# Editing a minibinder against a single-stranded DNA-binding protein

Our starting design is a helical minibinder of 88 residues, and it has no well-defined position on its target, the single-stranded DNA-binding protein from Bradyrhizobium. Every structure and binding outcome here is computed rather than measured.

Target sequence: MSIEAAFFGTLGRDAECKTSGAGKNYLRLNVRVGDGKDQQWITVAVFDDDALARADKMTKGARVYTEGRLSVSEWTGTDGAKRLGLSVMASHCRLAHIGRLKRDLDALAGRSF

Starting binder: SKREEEGIRLLDEAGRELLESVKGLSLKEKADARDGFLNLLSSIVSIYFPGREEEIFSKLMEILHTSPEYSEIFDVLLDLQIENIFGQ

Folding the sequences together gives this model.
């Protein structure tokens, strides 16, 4: 089964540039989606050339938007607990400016911080 | 507590032993080591942090996902998937 996912998230560490055995370059990302109890980690491989060119800007704490194919793995610990690993083979990933909308809405309402 | 202090020491030791043991391994061998490591973490948390298992495991996962030194091992399943897709 193939599931396409699109999401915003925050990088948990600096992006790593990798090369596959066949010579294909990609970025490896660890993206946190959501906050608190609803938070989910997604490991992302990005093949988009524009993202590769901006790898030095994809640092810990950066906000990114990602689109790609979702893969899910499951494993069971020795305590019987089931845990999921999520990964995305991304066709598109870019830096995101999520805070801009809130600032625009605050400015429209006449509020300031 | 002394039990939780021992658990922390064992978790730290497990991490250091993993990083040393996987040097020079293939991607497949690293994936196997990763599976064993996660099972070891699960066992240590179950024994040394009763009643706090989900909390402690969640903190461990955050450390592993944010630590550059574990990236080659913890993210290895994605690297294997890429090798399978783009092939030899």
């Amino acid at each position: 089964m193939s599931i396409e996912a699109a999401f915003f998230g925050t990088l948990g560490r600096d992006a790593e540039c990798k090369t596959s055995g066949a010579g294909k370059n990609y970025l490896r990302l660890n993206v946190r989606v959501g906050d608190g109890k609803d938070q989910q980690w997604i490991t992302v491989a990005v093949f988009d050339d524009d993202a590769l060119a901006r790898a030095d800007k994809m640092t810990k704490g950066a906000r990114v938007y990602t689109e790609g194919r979702l893969s899910v793995s499951e494993w069971t610990g020795t305590d019987g607990a089931k845990r999921l690993g999520l990964s995305v083979m991304a066709s598109h990933c870019r830096l995101a400016h999520i805070g801009r909308l809130k600032r625009d809405l605050d400015a429209l309402a006449g509020r300031s911080f | 507590s002394k039990r939780e202090e021992e658990g922390i020491r064992l978790l730290d030791e497990a991490g250091r032993e993993l990083l040393e043991s996987v040097k020079g391994l293939s991607l497949k061998e690293k994936a196997d080591a990763r599976d064993g490591f996660l099972n070891l973490l699960s066992s240590i948390v179950s024994i040394y942090f009763p009643g706090r298992e989900e909390e402690i495991f969640s903190k461990l996962m955050e450390i592993l996902h944010t630590s550059p030194e574990y990236s080659e091992i913890f993210d290895v399943l994605l690297d294997l998937q890429i090798e399978n897709i783009f092939g030899q």

Each mutant is built on the current lead, the best design so far, and compared with it. All edits are in the binder.

Mutant 1. Would you keep or drop L to I at position 38, in helix 2? Result: Drop it; predicted binding suffers. Isoleucine branches next to the backbone and generally suits a helix less well than leucine. Neither version docks convincingly, though, so we have no contacts to explain the loss.

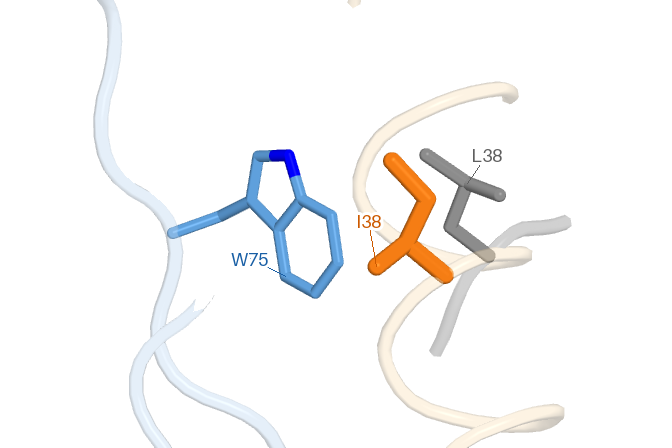
L to I at position 38 near target W75, with the old side chain gray, the new one orange and target residues blue. These views use one predicted model apiece and draw its polar contacts as dashes; the discussion ignores those that don't recur across predictions.

Mutant 2. Does N to S at position 39, with H to Q at position 65, improve binding? Result: No, the prediction is a regression. Helix 2 gets a shorter polar side chain and helix 3 loses a ring, but the binder's placement stays uncertain, and we cannot blame either edit alone.

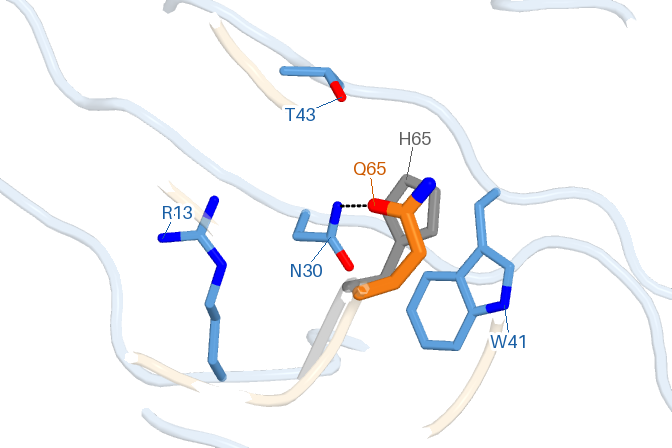
H to Q at position 65, with target R13, N30, W41 and T43.

Mutant 3. What would you expect from S to N at position 42 and T to S at position 66? Result: Expect weaker binding. These edits in helices 2 and 3 each exchange one small polar residue for another. Without a reliable complex before or after, the cause remains open.

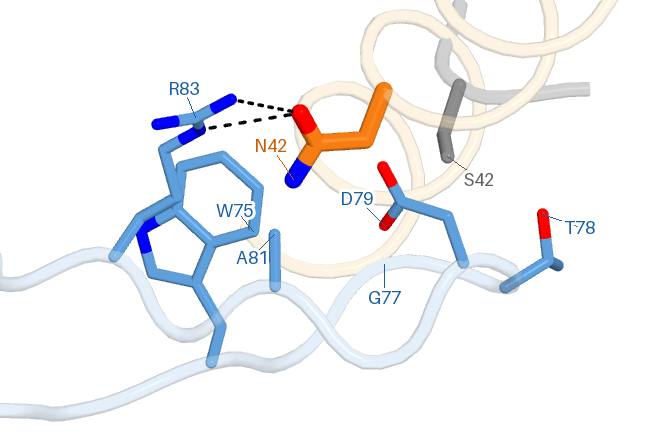
S to N at position 42, with target W75, G77, T78, D79 and R83.

Mutant 4. Do S to T at position 71 and D to S at position 79 improve, impair or maintain binding? Result: They likely impair it, according to the prediction. Helix 4 gains a methyl group and loses a negative charge, again with no trustworthy contacts to interpret. The starting design remains the current lead.

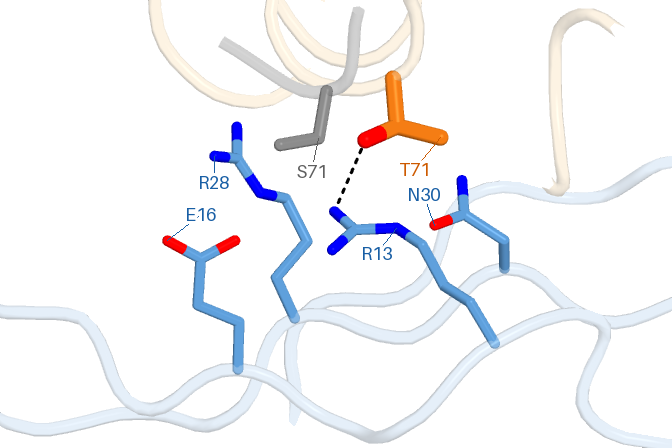
S to T at position 71, with target R13, E16, R28 and N30.

Mutant 5. Would F to Y at position 57, with E to D at position 72, be a gain or a loss? Result: A predicted gain, and both edits enter the current lead. The binder now settles into a definite position. On helix 3, Y57 rests against target W75 and R83, natural partners for an aromatic ring. On helix 4, D72 forms salt bridges with target K18 and R28, which plausibly outweigh repulsion from target E16 nearby. Because the edits arrive together, neither gets sole credit.

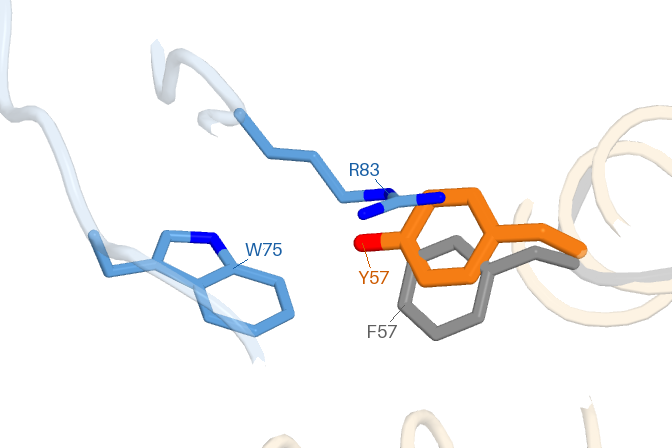
F to Y at position 57, with target W75 and R83.

Mutant 6. Would you keep or drop L to F at position 77 with I to V at position 82, both in helix 4? Result: Keep them; modelled binding improves, and this becomes the current lead. Position 77 makes no lasting contact with the target as either residue. The smaller V82 gives up isoleucine's contact with target A45 but still nestles against Y26, F47 and M89. Elsewhere, binder L78 now meets target M89, and hydrogen bonds form from binder Q81 to target S87 and from the binder's L64 backbone to target R13. Valine may let the helix seat better, although F77 could also act by changing the binder's internal packing.

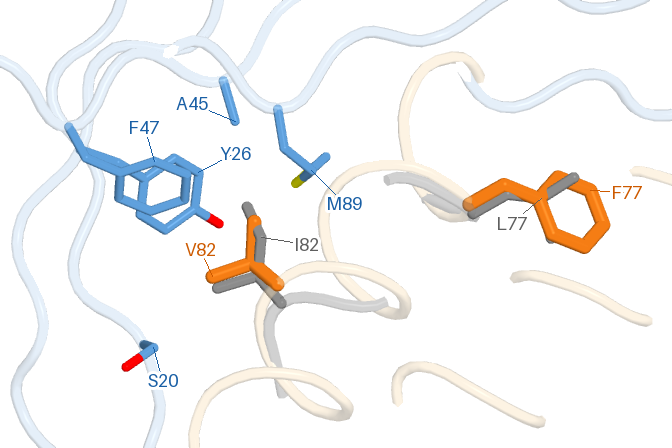
I to V at position 82 and L to F at position 77, with target S20, Y26, A45, F47 and M89.

Mutant 7. Is L to V at position 64, with E to Y at position 83, an improvement? Result: No, a large predicted regression. In helix 3, the backbone hydrogen bond to target R13 dwindles to a glancing contact. In helix 4, E83 lies against target S20 and hydrogen-bonds to the backbone of target G21, whereas tyrosine finds no regular partner. Binder N39, S71 and D75 also lose packing against target T78, R13 and T43, respectively. The disturbance appears to spread across the interface, and either edit could start it.

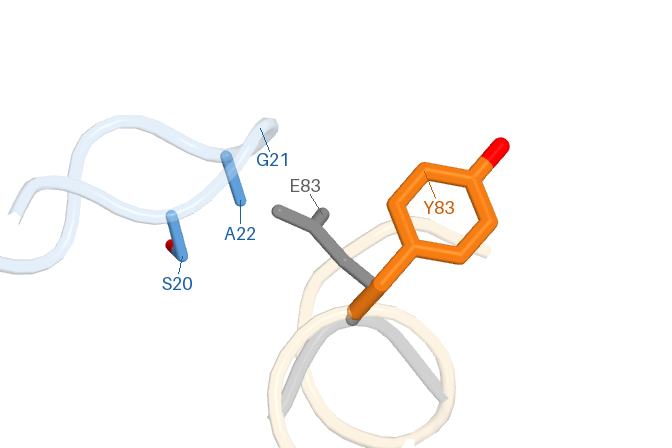
E to Y at position 83, with target S20, G21 and A22.

Mutant 8. What would you expect from V to Y at position 82 and I to F at position 85? Result: Expect much weaker binding. In the current lead, both of these helix 4 residues touch target M89, and V82 also meets target Y26 and F47. With the rings installed, the binder can no longer be placed reliably. Crowding is a reasonable guess, since both bulky side chains project from the same face of the helix.

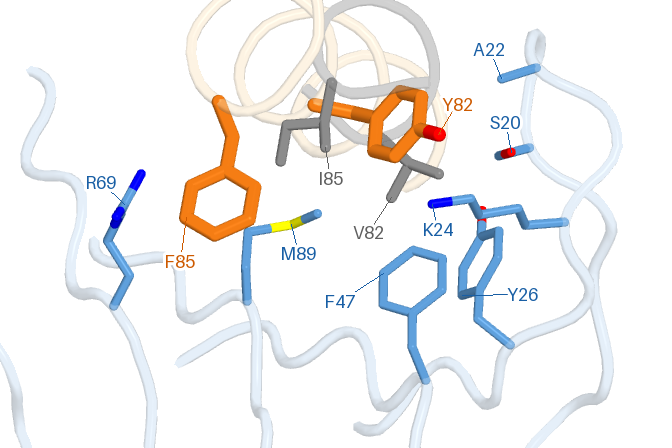
V to Y at position 82 and I to F at position 85, with target residues including K24, Y26, F47 and M89.

Mutant 9. Does V to M at position 82, by itself, improve, impair or maintain binding? Result: It is predicted to impair binding severely. Methionine keeps valine's partners and reaches target S20 too, while binder E62 gains packing against target W41 and binder D75 a salt bridge to target K18. But the backbones of binder L64 and H65 lose their hydrogen bonds to target R13, as does binder S71 to target E16. The longer side chain probably shifts the binder, so extra local contact costs it bonds farther away.

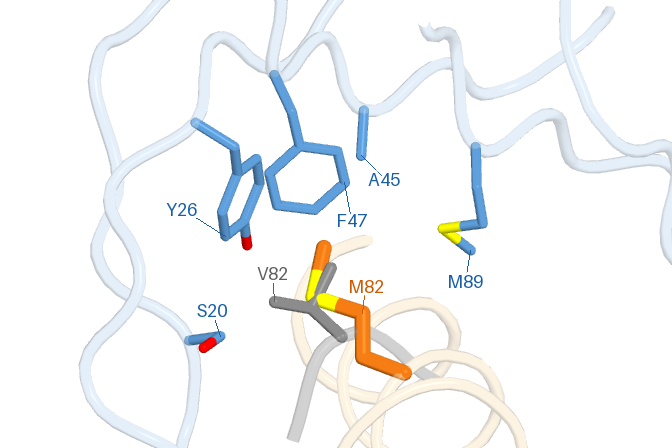
V to M at position 82, with target S20, Y26, A45, F47 and M89.

Mutant 10. Would S to Q at position 71, with D to P at position 79, be a gain or a loss? Result: A large computed loss. Binder S71 sits against target R13 and hydrogen-bonds to E16 and R28, while binder D79 hydrogen-bonds to target Y26 and forms a salt bridge with R28. The mutant has no dependable docking position. Proline removes the charge and may distort helix 4, and glutamine may be too long for serine's place, but we cannot separate those effects.

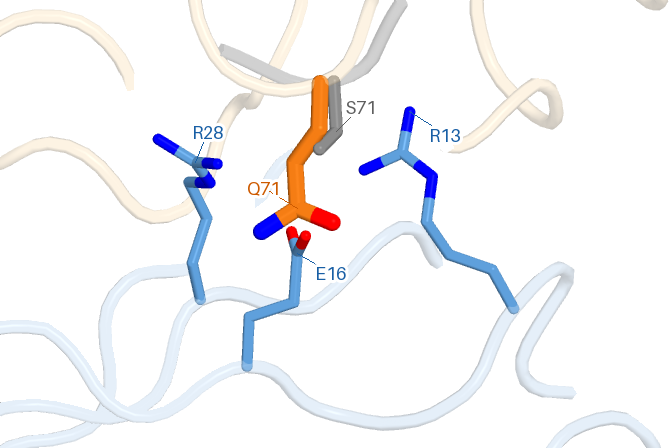
S to Q at position 71, with the mutant laid onto the earlier design's pose beside target R13, E16 and R28.

Mutant 11. Would you keep or drop S to N at position 42 with Y to Q at position 57? Result: Drop them; predicted binding suffers. S42 only grazes target W75, G77, T78 and R83, but Y57 lies against target W75 and R83 and hydrogen-bonds to the latter. Neither replacement holds a contact. Hydrogen bonds from binder S43, L64 and D75 to target T78, R13 and N30, respectively, also go, although the binder's H65 backbone gains one to N30. Losing the ring seems the likelier cause, but this pair does not isolate it.

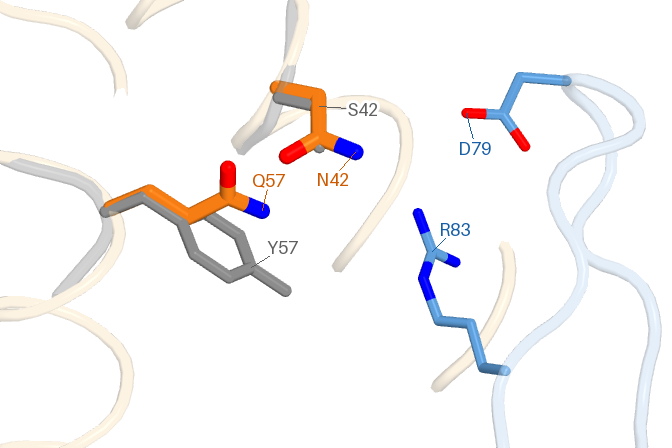
S to N at position 42 and Y to Q at position 57, with the old binder laid onto the new pose beside target D79 and R83.

Mutant 12. Does F to Q at position 86, with Q to T at position 88, improve binding? Result: No, a modelled regression. Near the end of helix 4, F86 leans on target K24 and F47; glutamine keeps K24 but exchanges F47 for S20. In the binder's tail, Q88 touches target G21, and threonine lets that contact go. The missing aromatic pairing with F47 may matter, though both edits could contribute.

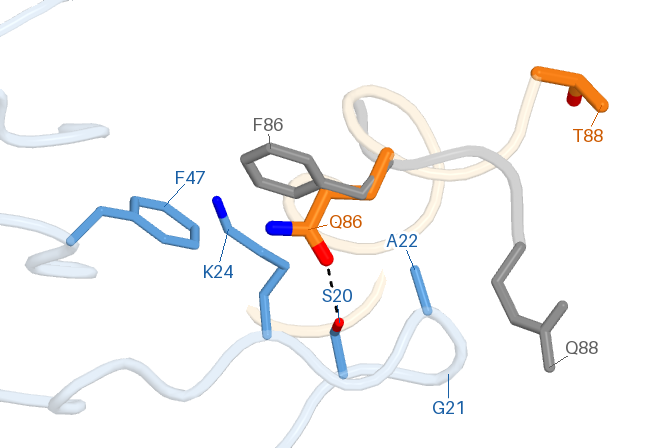
F to Q at position 86 and Q to T at position 88, with target S20, G21, A22, K24 and F47.

Mutant 13. What would you expect from E to D at position 62, in helix 3? Result: Expect stronger binding, so this edit joins the current lead. Glutamate hydrogen-bonds to target Q39, and aspartate keeps that bond while adding one to target W41. The charge is unchanged and the side chain is one carbon shorter, which plausibly positions the carboxylate to accept a bond from the tryptophan's ring NH.

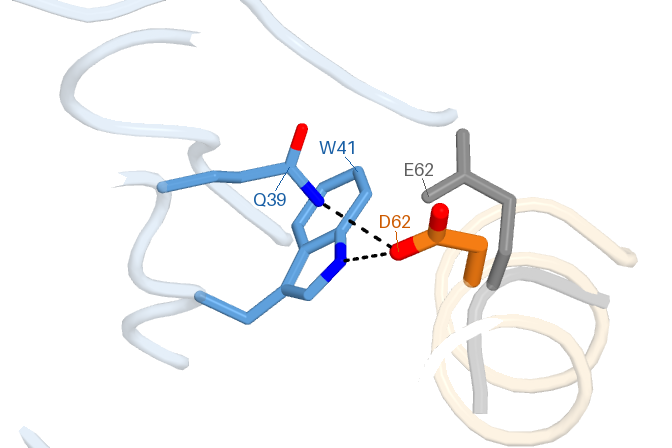
E to D at position 62, with target Q39 and W41.

Mutant 14. Does D to N at position 75, in helix 4, improve, impair or maintain binding? Result: It sharply impairs predicted binding. D75 forms salt bridges with target R13 and R28 and a hydrogen bond with N30. Asparagine, similar in shape but neutral, retains only the packing against R28. The backbones of binder L64, H65 and S67 also release R13, while binder S42 gains a hydrogen bond to target D79. The negative charge seems to organize the arginines, and to be worth more than any relief from repulsion by target E16.

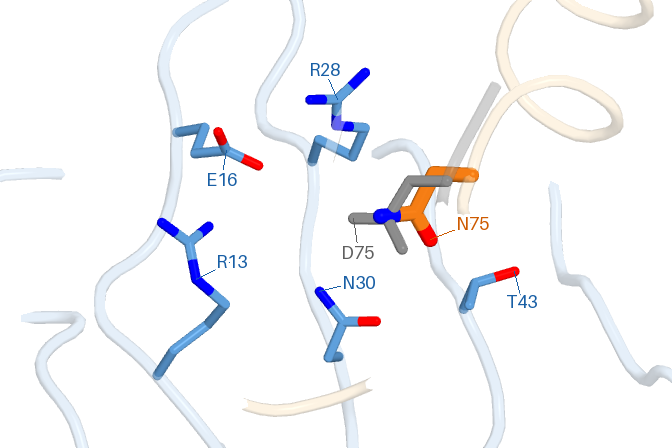
D to N at position 75, with target R13, E16, R28, N30 and T43.

Mutant 15. Would Y to Q at position 57, on its own, be a gain or a loss? Result: A large predicted loss. Tyrosine's packing against target W75 and R83 disappears, and glutamine makes no lasting contact. The backbones of binder L64 and S67 lose their bonds to target R13. Binder H65 gains a backbone bond to target N30, and binder D72 no longer sits near the like charge of target E16, but these evidently do not compensate. With the edit isolated, we can infer that the ring helps anchor helix 3.

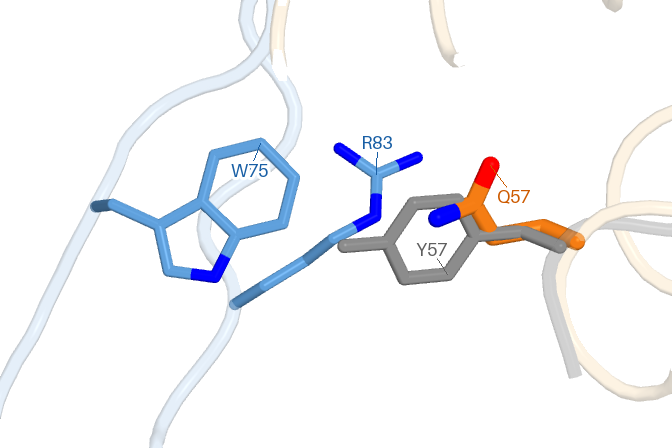
Y to Q at position 57, with target W75 and R83.

Mutant 16. Would you keep or drop S to N at position 58 with I to Y at position 85? Result: Drop them; computed binding suffers. Position 58, in helix 3, has no consistent target partner either way. Y85 still touches target M89, as isoleucine does, but binder L78 and Q81 lose their packing there, and the binder's S67 backbone loses its bond to target R13. The ring may displace its neighbours from M89, although an indirect effect of N58 remains possible.

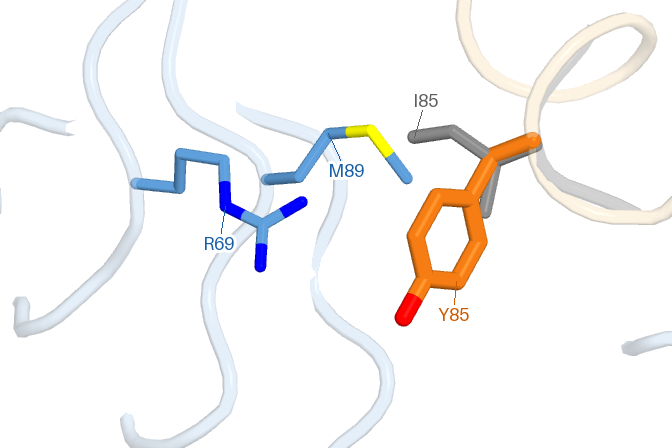
I to Y at position 85, with target R69 and M89.

Mutant 17. Is T to S at position 66, at the end of helix 3, an improvement? Result: No, a predicted regression. Threonine fits against target G12 and W41, while serine reaches only G12. Binder H65 gains packing against target N30, but the backbone bonds from binder L64 and S67 to target R13 are lost. Threonine's methyl group apparently helps seat this end of the helix against the tryptophan.

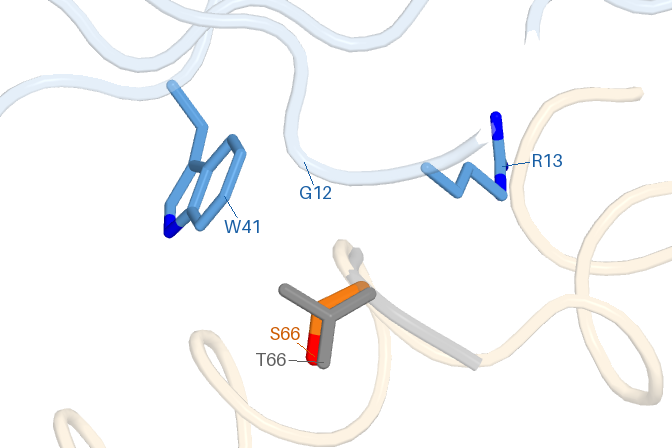
T to S at position 66, with target G12, R13 and W41.

The best design overall is mutant 13, predicted to bind far better than the start. It carries F to Y at position 57, E to D at positions 62 and 72, L to F at position 77, and I to V at position 82.

Final binder: SKREEEGIRLLDEAGRELLESVKGLSLKEKADARDGFLNLLSSIVSIYFPGREEEIYSKLMDILHTSPEYSDIFDVFLDLQVENIFGQ

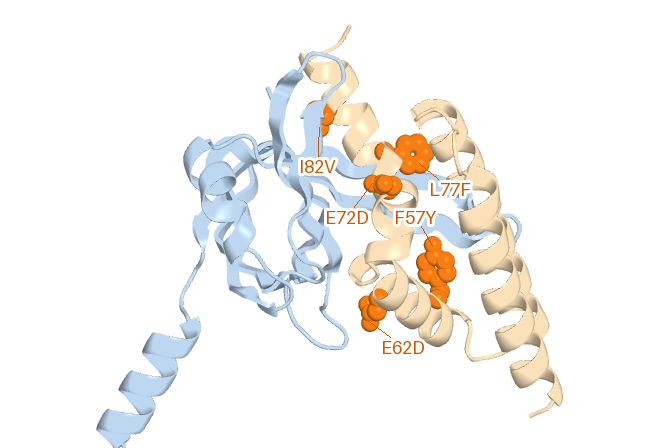
The whole final complex, with the target pale blue, the binder pale orange and side chains that differ from the start as orange spheres.

So what does this target want from a binder? Along helix 4, the predictions favor an acidic stretch followed by a hydrophobic one. Binder D72, D75 and D79 face the basic patch of target R13, K18 and R28, with the clearest evidence for the charge at position 75. Binder L78, V82, I85 and F86 then cover the surface around target Y26, F47 and M89. Compact aliphatic side chains are favored at positions 82 and 85. Support for binder S71, D79, E83 and F86 is less direct, since each is changed only in a paired mutant.

Along helix 3, the predictions favor an aromatic ring at position 57 against target W75 and R83, a short acid at 62 for target Q39 and W41, and threonine at 66 against W41. They argue against neutralizing position 75, removing the ring at 57 or adding bulk at 82 and, less certainly, against a ring at 85 or proline within helix 4. They also favor keeping the binder's backbone at positions 64, 65 and 67 within reach of target R13, since several weaker mutants lose hydrogen bonds there even when the edit lies far away.